# Edge-Strand Recognition of an Hcp Protein by a Small Designed Binder

## The starting design and how it sits

The target is the type VI secretion system tube protein Hcp from Fibrobacterota, possibly one domain of it. Proteins of this family form rings that stack into the tube of a bacterial secretion machine.

Target sequence: MAFDAYFKLDGVEGQAEDSKHEKWIQLLSYNHSIANETTGMHSSGGAHMGGRVQHNDIVLAKQIDGTSPMLMLACCQGKSHPTATIELVRAGASGNDAIPYQKIELTDVVIKSVSPVGADGSAFPTETVALTYATIKWTVTKTGKDGKPAGEIVSGWDLKKNTKL

The binder is a minibinder of 79 residues.

Starting binder sequence: GRRRRRLINHFFFLGKLYELEFDADKSTLSEVKKKLEEIGADLSDAEFAAVKADDDDDPDRVSEVTIKKDGVYLTIDLR

Co-folded model of the target and the binder:
């Protein structure tokens, strides 16, 4: 199953022309990882002991475009953007299937790095962008028997408070 | 008790969405390649780069893998 991925950063207008993501930034890739150290402990009446969760930076890849100097400046300034969103939609979807399959919603987003990567030969120039956040919310849309949306599964975490949303 | 860091990666690459779990304290480039192939990722003609984790007890352990395929980069964080 193929997807298109779009990124919206508050205060930064991209060049996407998709009708539901106008002026978003289309992504070529992203990676997000979360880890927890597990010691596995049982005691009478006790709960499992876990460590504080580790949230790695979200790393995006995108074409170098008009947003590149804006992101570079934001990185130099250490700017905190109130919100950012990553949405995945099914490629070639229309009607109800054009509803995002998955969303990642972030608050207090800081661009940690912008790293242009050279493209010799036939490849277009791209860059990687690493970002941090204060809260994250994951939403996955369930598909019903008729192919229409049948509800959402939502989870979220507040890194500063070390608690669920 | 034995320390284990289960690292859950969600990533989008070449139009597809993937989820993989790594033991971040034991991941090598070979294991990353193997896991990607096991979930059906087409790695033909892909270029790989890795950053060593600087672990004297496991010199092949990596903290990051970068994959380039079809002009697109993906960074897998294993720190």
């Amino acid at each position: 199953m193929a997807f298109d991925a779009y990124f919206k950063l508050d205060g930064v207008e991209g060049q996407a022309e998709d009708s539901k993501h106008e002026k978003w930034i289309q992504l070529l890739s992203y990676n997000h990882s979360i880890a927890n150290e597990t010691t596995g402990m049982h005691s009478s009446g006790g709960a499992h002991m876990g460590g504080r969760v580790q949230h790695n930076d979200i790393v995006l890849a995108k074409q170098i475009d008009g947003t590149s100097p804006m992101l570079m400046l934001a990185c130099c300034q250490g700017k905190s953007h109130p919100t950012a969103t990553i949405e995945l939609v099914r490629a070639g979807a229309s009607g109800n299937d054009a509803i995002p399959y998955q969303k990642i919603e972030l608050t207090d987003v800081v661009i940690k790095s912008v790293s242009p990567v050279g493209a010799d030969g036939s490849a277009f120039p791209t860059e990687t962008v690493a970002l941090t956040y204060a809260t994250i919310k994951w939403t996955v849309t369930k598909t019903g028997k008729d192919g229409k949306p049948a509800g959402e599964i939502v989870s979220g975490w507040d890194l500063k408070k070390n608690t669920k949303l | 008790g034995r320390r284990r860091r289960r690292l859950i990666n969600h990533f989008f690459f070449l139009g597809k969405l993937y989820e993989l779990e790594f033991d971040a304290d034991k991941s090598t480039l070979s294991e990353v390649k193997k896991k990607l192939e096991e979930i059906g990722a087409d790695l033909s003609d892909a270029e790989f780069a890795a950053v060593k984790a600087d672990d004297d007890d496991d010199p092949d352990r990596v903290s990051e893998v970068t994959i380039k395929k079809d002009g697109v980069y993906l960074t897998i964080d294993l720190r």

Every structure and every verdict on binding here is computed, not measured, and whether any of these designs really binds is unknown.

In the starting model, strand 1 of the binder lies alongside a target strand. Backbone hydrogen bonds join binder Arg4, Ile8, His10 and Phe12 to target Thr38, Ile34, His32 and Tyr30. Binder Phe12 sits among target Phe3, Ala5, Leu28, Ser29, Tyr30 and Leu88, and binder Leu17 on strand 2 also meets Phe3 and Leu88. At one end, binder Arg3 forms a salt bridge with target Glu37. Binder strand 5, near the carboxyl terminus, adds Val72, Tyr73, Thr75 and Asp77, which touch target Leu28, Val117, Val59 and Asn56 respectively.

Each mutant below is compared with the parent sequence, meaning the best design so far.

## Strand 1 and the neighbouring strand 2

The first mutant carries the change isoleucine 8 to valine, on strand 1. It is predicted to be neutral, and the parent sequence stays as it is. Position 8 pairs with target Ile34 through backbone hydrogen bonding, which both residues allow. The side chain merely becomes a slightly smaller aliphatic one, which probably explains the small effect. Elsewhere, binder Arg79 now lies near target Lys112, a pairing of like charges.

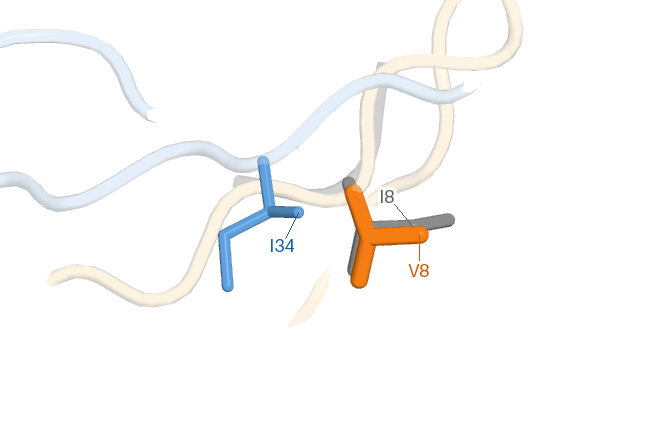
Close-up of isoleucine 8 to valine in the binder, with the old side chain gray, the new one orange and target Ile34 blue. In every panel, a dashed line is a polar contact in that particular model; a bond that most other predictions lack is treated as absent in the text.

On strand 2, the change leucine 17 to phenylalanine neither strengthens nor weakens binding in the prediction, so leucine is kept. Leucine rests against target Phe3 and Leu88; phenylalanine keeps both contacts and reaches target Gln102 as well. Both side chains are hydrophobic and suit these nonpolar neighbours, so the extra contact seems to add little.

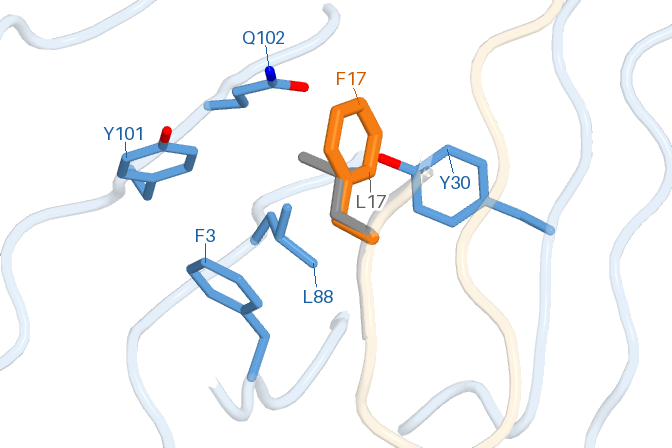
Close-up of leucine 17 to phenylalanine in the binder, with target Phe3, Tyr30, Leu88, Tyr101 and Gln102.

Leucine 17 to isoleucine, at the same site, is also predicted to be neutral and is not carried forward. Isoleucine retains target Phe3 and Leu88 and adds Tyr101. Binder His10 also gains hydrogen bonds to target Tyr30 and Gln102. These additions do not translate into a predicted gain; the likeliest common thread is that position 17 accepts several hydrophobic shapes.

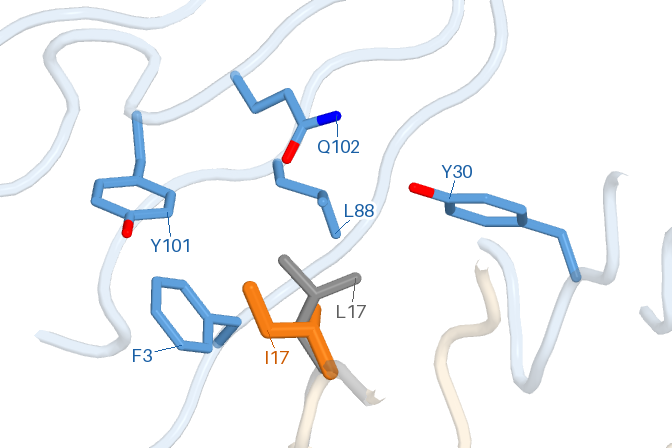
Close-up of leucine 17 to isoleucine in the binder, with target Phe3, Tyr30, Leu88, Tyr101 and Gln102.

## The amino-terminal loop

The next mutant changes arginine 3 to lysine, and its predicted binding is level with that of the parent sequence, which remains in place. Arginine both lies against target Glu37 and forms a salt bridge with it. Lysine keeps the salt bridge but loses the broader contact. Since the positive charge is preserved, a small effect is reasonable.

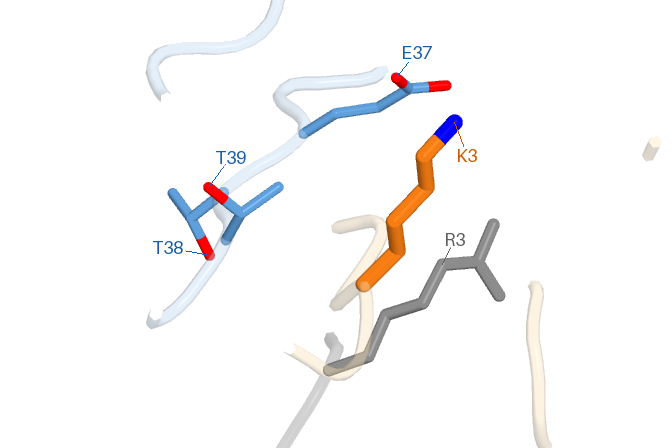
Close-up of arginine 3 to lysine in the binder, with target Glu37, Thr38 and Thr39.

## Strand 5 near the carboxyl terminus

Aspartate 77 to valine is predicted to strengthen binding, and this mutant becomes the parent sequence. Residue 77 touches target Asn56 before and after the change. With valine, its backbone also hydrogen-bonds to target Asn31, replacing a similar bond from binder Thr75, while binder Leu74 gains contact with target Ser29. The aspartate's negative charge has no favourable partner among the modelled contacts, so its removal may be part of the benefit.

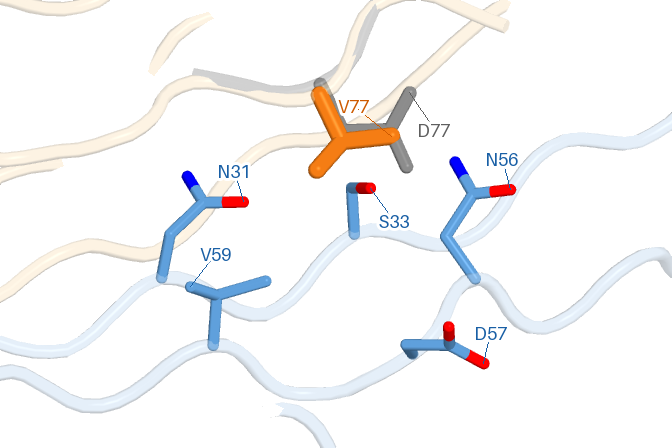
Close-up of aspartate 77 to valine in the binder, with target Asn31, Ser33, Asn56, Asp57 and Val59.

The neighbouring change, isoleucine 76 to histidine, is predicted to be neutral, leaving the parent sequence unchanged. Isoleucine makes only marginal contact with target Asn31, whereas histidine forms a hydrogen bond to it. In the same model, however, binder Leu7 loses contact with target Ile34, and binder Phe12 loses Asp4 and Leu88. The gain and the losses may offset one another.

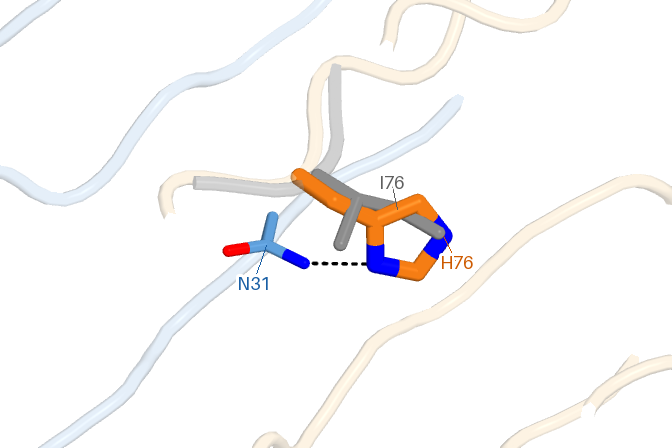
Close-up of isoleucine 76 to histidine in the binder, with target Asn31.

## The arginine-rich start of strand 1

Arginine 6 to serine makes no appreciable difference in the prediction, and arginine is retained. Position 6 pairs with target Asn36 through backbone hydrogen bonds, and these persist in the mutant. A long, charged side chain gives way to a small polar one without a modelled contact being lost, which suggests that the side chain matters little here.

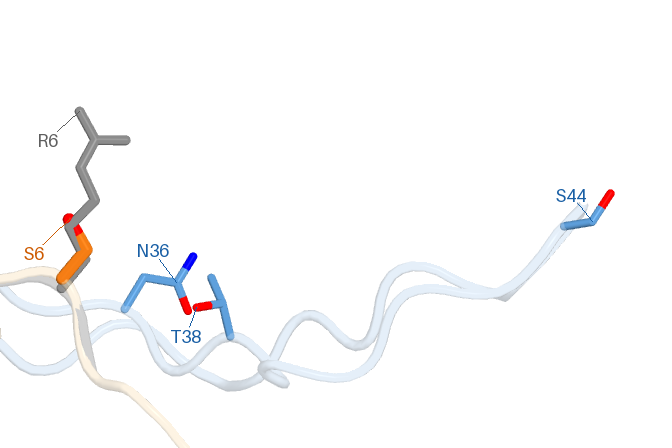
Close-up of arginine 6 to serine in the binder, with target Asn36, Thr38 and Ser44.

For arginine 4 to valine the verdict is again predicted to be neutral, and the change is not adopted. The backbone pairing with target Thr38 remains, joined by a further hydrogen bond from the binder's backbone to the same residue. Binder Phe12 loses its contact with target Asp4. As at position 6, the backbone appears to matter more than the side chain's charge.

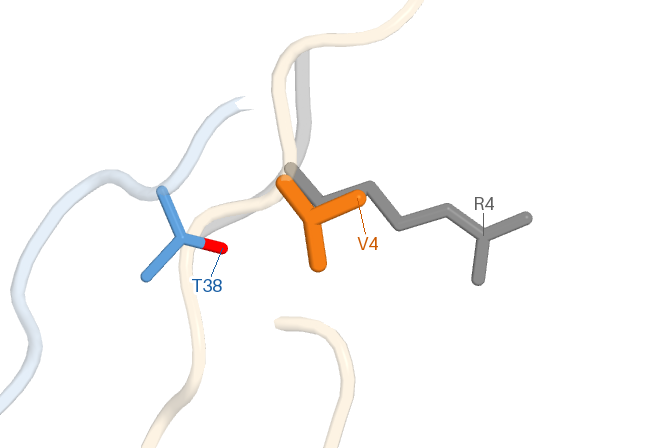
Close-up of arginine 4 to valine in the binder, with target Thr38.

Arginine 3 to leucine removes a charge that lysine had preserved, yet it too is predicted to be neutral; arginine stays. Leucine still rests against target Glu37 but cannot form the salt bridge. Taken with the lysine mutant, this suggests that neither the salt bridge nor the broader contact is indispensable on its own.

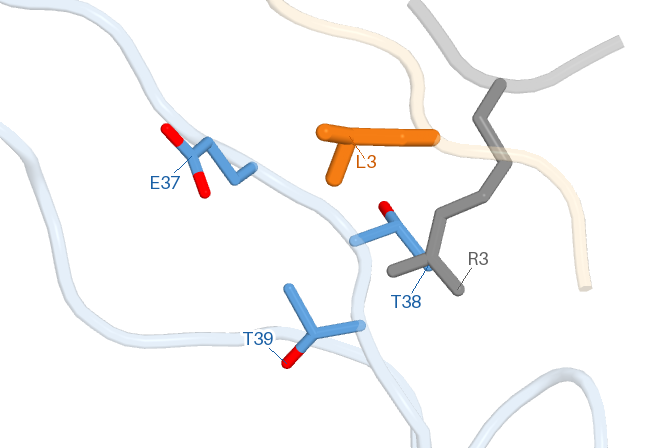
Close-up of arginine 3 to leucine in the binder, with target Glu37, Thr38 and Thr39.

## Strand 5 beside target Asn31 and Val59

Isoleucine 76 to leucine comes out ahead in the prediction and is carried into the parent sequence. The contacts do not readily explain why. Leucine, like isoleucine, only grazes target Asn31. Binder Tyr73 gains contact with target Gly118, but binder Leu7 loses Ile34 and binder Phe12 loses Asp4. The two side chains are equally nonpolar and differ only in shape.

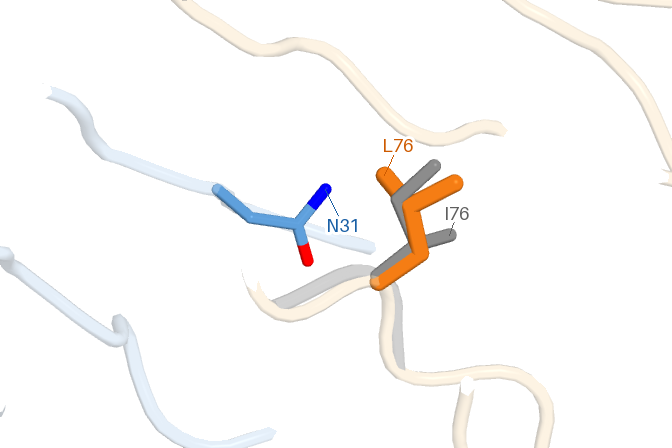
Close-up of isoleucine 76 to leucine in the binder, with target Asn31.

Next along the strand, threonine 75 to valine is predicted to be beneficial, and the parent sequence now includes it. Both residues sit against target Val59. Valine is close to threonine in size but replaces its hydroxyl with a methyl group, so the likely advantage is a less polar surface facing a nonpolar residue.

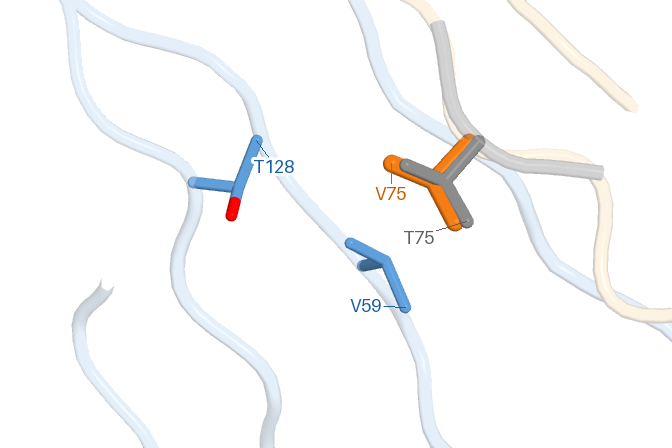
Close-up of threonine 75 to valine in the binder, with target Val59 and Thr128.

## The middle of strand 1

Histidine 10 to asparagine is predicted to weaken binding greatly, and it is rejected. The backbone pairing between position 10 and target His32 survives, so that bond cannot account for the drop. The one recorded loss is distant: binder Arg5 no longer hydrogen-bonds to target Gln54. Asparagine is smaller and lacks histidine's aromatic ring, but the contacts do not show why this should cost so much.

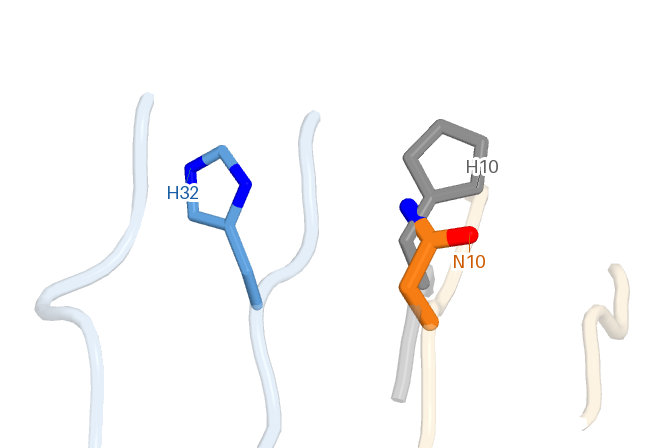
Close-up of histidine 10 to asparagine in the binder, with target His32.

## Strand 5 from Tyr73 to Leu76

Leucine 76 to serine is strongly deleterious in the prediction, and leucine remains. The modelling does not settle on a trustworthy placement for this mutant, so its contacts cannot be compared with the marginal one that leucine makes to target Asn31. Serine is smaller and more polar, and the loss of nonpolar bulk is a plausible cause.

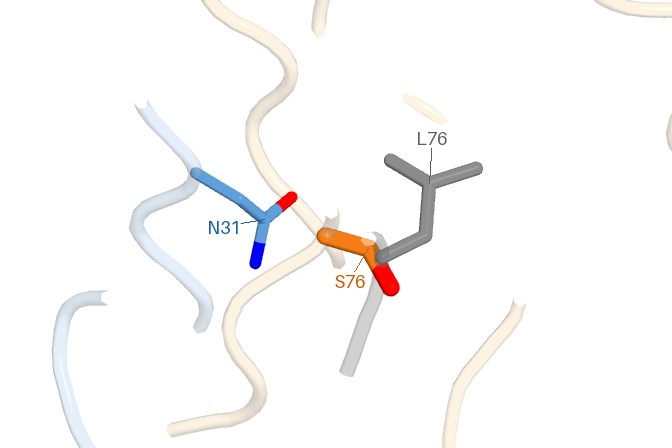
Close-up of leucine 76 to serine in the binder, laid onto the earlier design's pose, with target Asn31.

Tyrosine 73 to isoleucine is predicted to be neutral, and tyrosine is kept. The binder's backbone hydrogen bond to target Ser29 is unaffected. Isoleucine still meets target Val117 but gives up Gly118. Its nonpolar character suits the valine, which may be why losing the aromatic ring costs little.

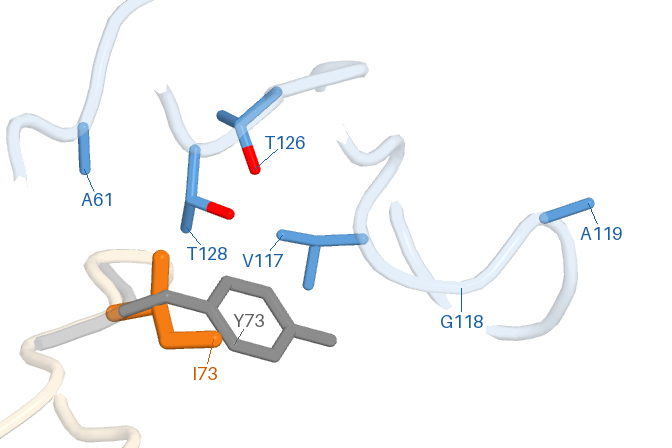
Close-up of tyrosine 73 to isoleucine in the binder, with target Ala61, Val117, Gly118, Ala119, Thr126 and Thr128.

The change valine 75 to alanine falls behind in the prediction, so valine stays. Alanine loses the contact with target Val59, though the backbone at position 75 gains a hydrogen bond to target Asn31. The shorter side chain probably leaves too little nonpolar surface against Val59, and the added bond does not make up for it.

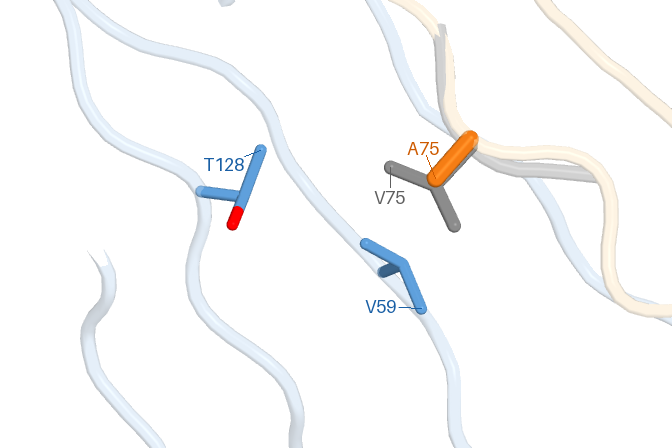
Close-up of valine 75 to alanine in the binder, with target Val59 and Thr128.

## Phenylalanine 12 and its surroundings

Phenylalanine 12 to aspartate is predicted to be severely deleterious, and the parent sequence stands. Phenylalanine touches target Phe3, Asp4, Ala5, Leu28, Ser29, Tyr30 and Leu88. The aspartate mutant has no placement reliable enough to read contacts from. A negative charge is poorly suited to such largely nonpolar surroundings, and target Asp4 is itself negative.

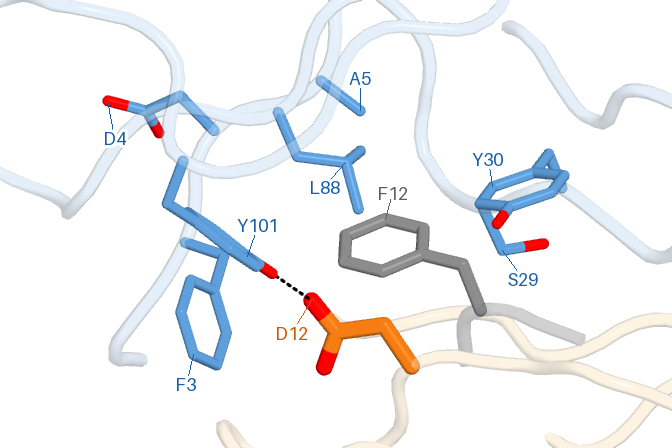
Close-up of phenylalanine 12 to aspartate in the binder, with target Phe3, Asp4, Ala5, Ser29, Tyr30, Leu88 and Tyr101.

Phenylalanine 12 to tyrosine keeps the aromatic ring, yet it is also predicted to weaken binding by a large margin and is not adopted. Tyrosine retains the backbone pairing with target Tyr30 and adds a side-chain hydrogen bond to the backbone of target Phe3, but loses contact with Asp4 and Leu88. The added hydroxyl probably fits this crowded, mostly nonpolar site badly.

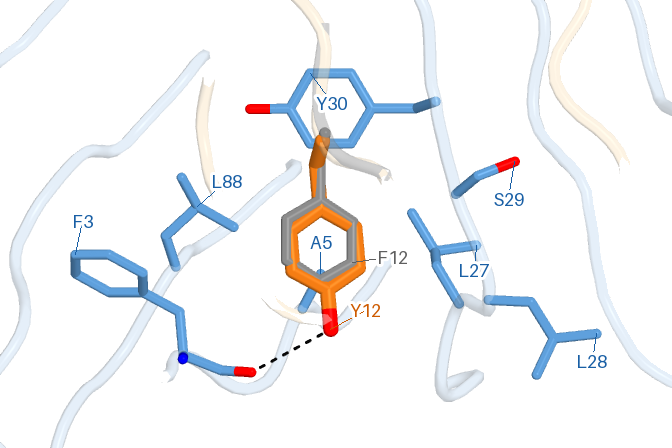
Close-up of phenylalanine 12 to tyrosine in the binder, with target Phe3, Ala5, Leu27, Leu28, Ser29, Tyr30 and Leu88.

## The final design

The best design overall is the parent sequence that carries valine 75, leucine 76 and valine 77. It is predicted to bind far better than the starting design, and its modelled interface is confident.

Final binder sequence: GRRRRRLINHFFFLGKLYELEFDADKSTLSEVKKKLEEIGADLSDAEFAAVKADDDDDPDRVSEVTIKKDGVYLVLVLR

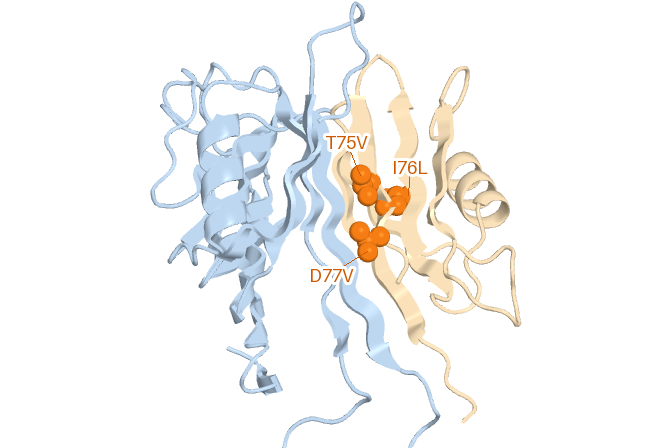
The whole final complex, with the target pale blue, the binder pale orange and the side chains that differ from the start shown as orange spheres.

## What this target wants from a binder

The predictions favor a binder that lays a strand along target residues Tyr30 to Thr38 and anchors it with phenylalanine at position 12. That site calls for an aromatic side chain without a polar group: both aspartate and tyrosine are predicted to be much worse. Histidine at position 10 is also worth keeping, at least over asparagine, though the contacts leave the reason open.

Strand 5 favors nonpolar side chains. Valine at position 75 is predicted to surpass both threonine and alanine against target Val59, and valine at position 77 to surpass aspartate beside Asn56. At position 76, leucine is predicted to be better than isoleucine and far better than serine. Histidine merely matched isoleucine there, so polarity alone does not decide the outcome.

Other positions are more forgiving. Position 17 accepts leucine, isoleucine or phenylalanine, all hydrophobic; position 8 takes isoleucine or valine; and position 73 takes tyrosine or isoleucine. At positions 3, 4 and 6, the single replacements tried are predicted to cost little, though replacing several arginines together is untested. The main things to avoid are charge or an added hydroxyl at position 12, and lost nonpolar bulk at positions 75 and 76.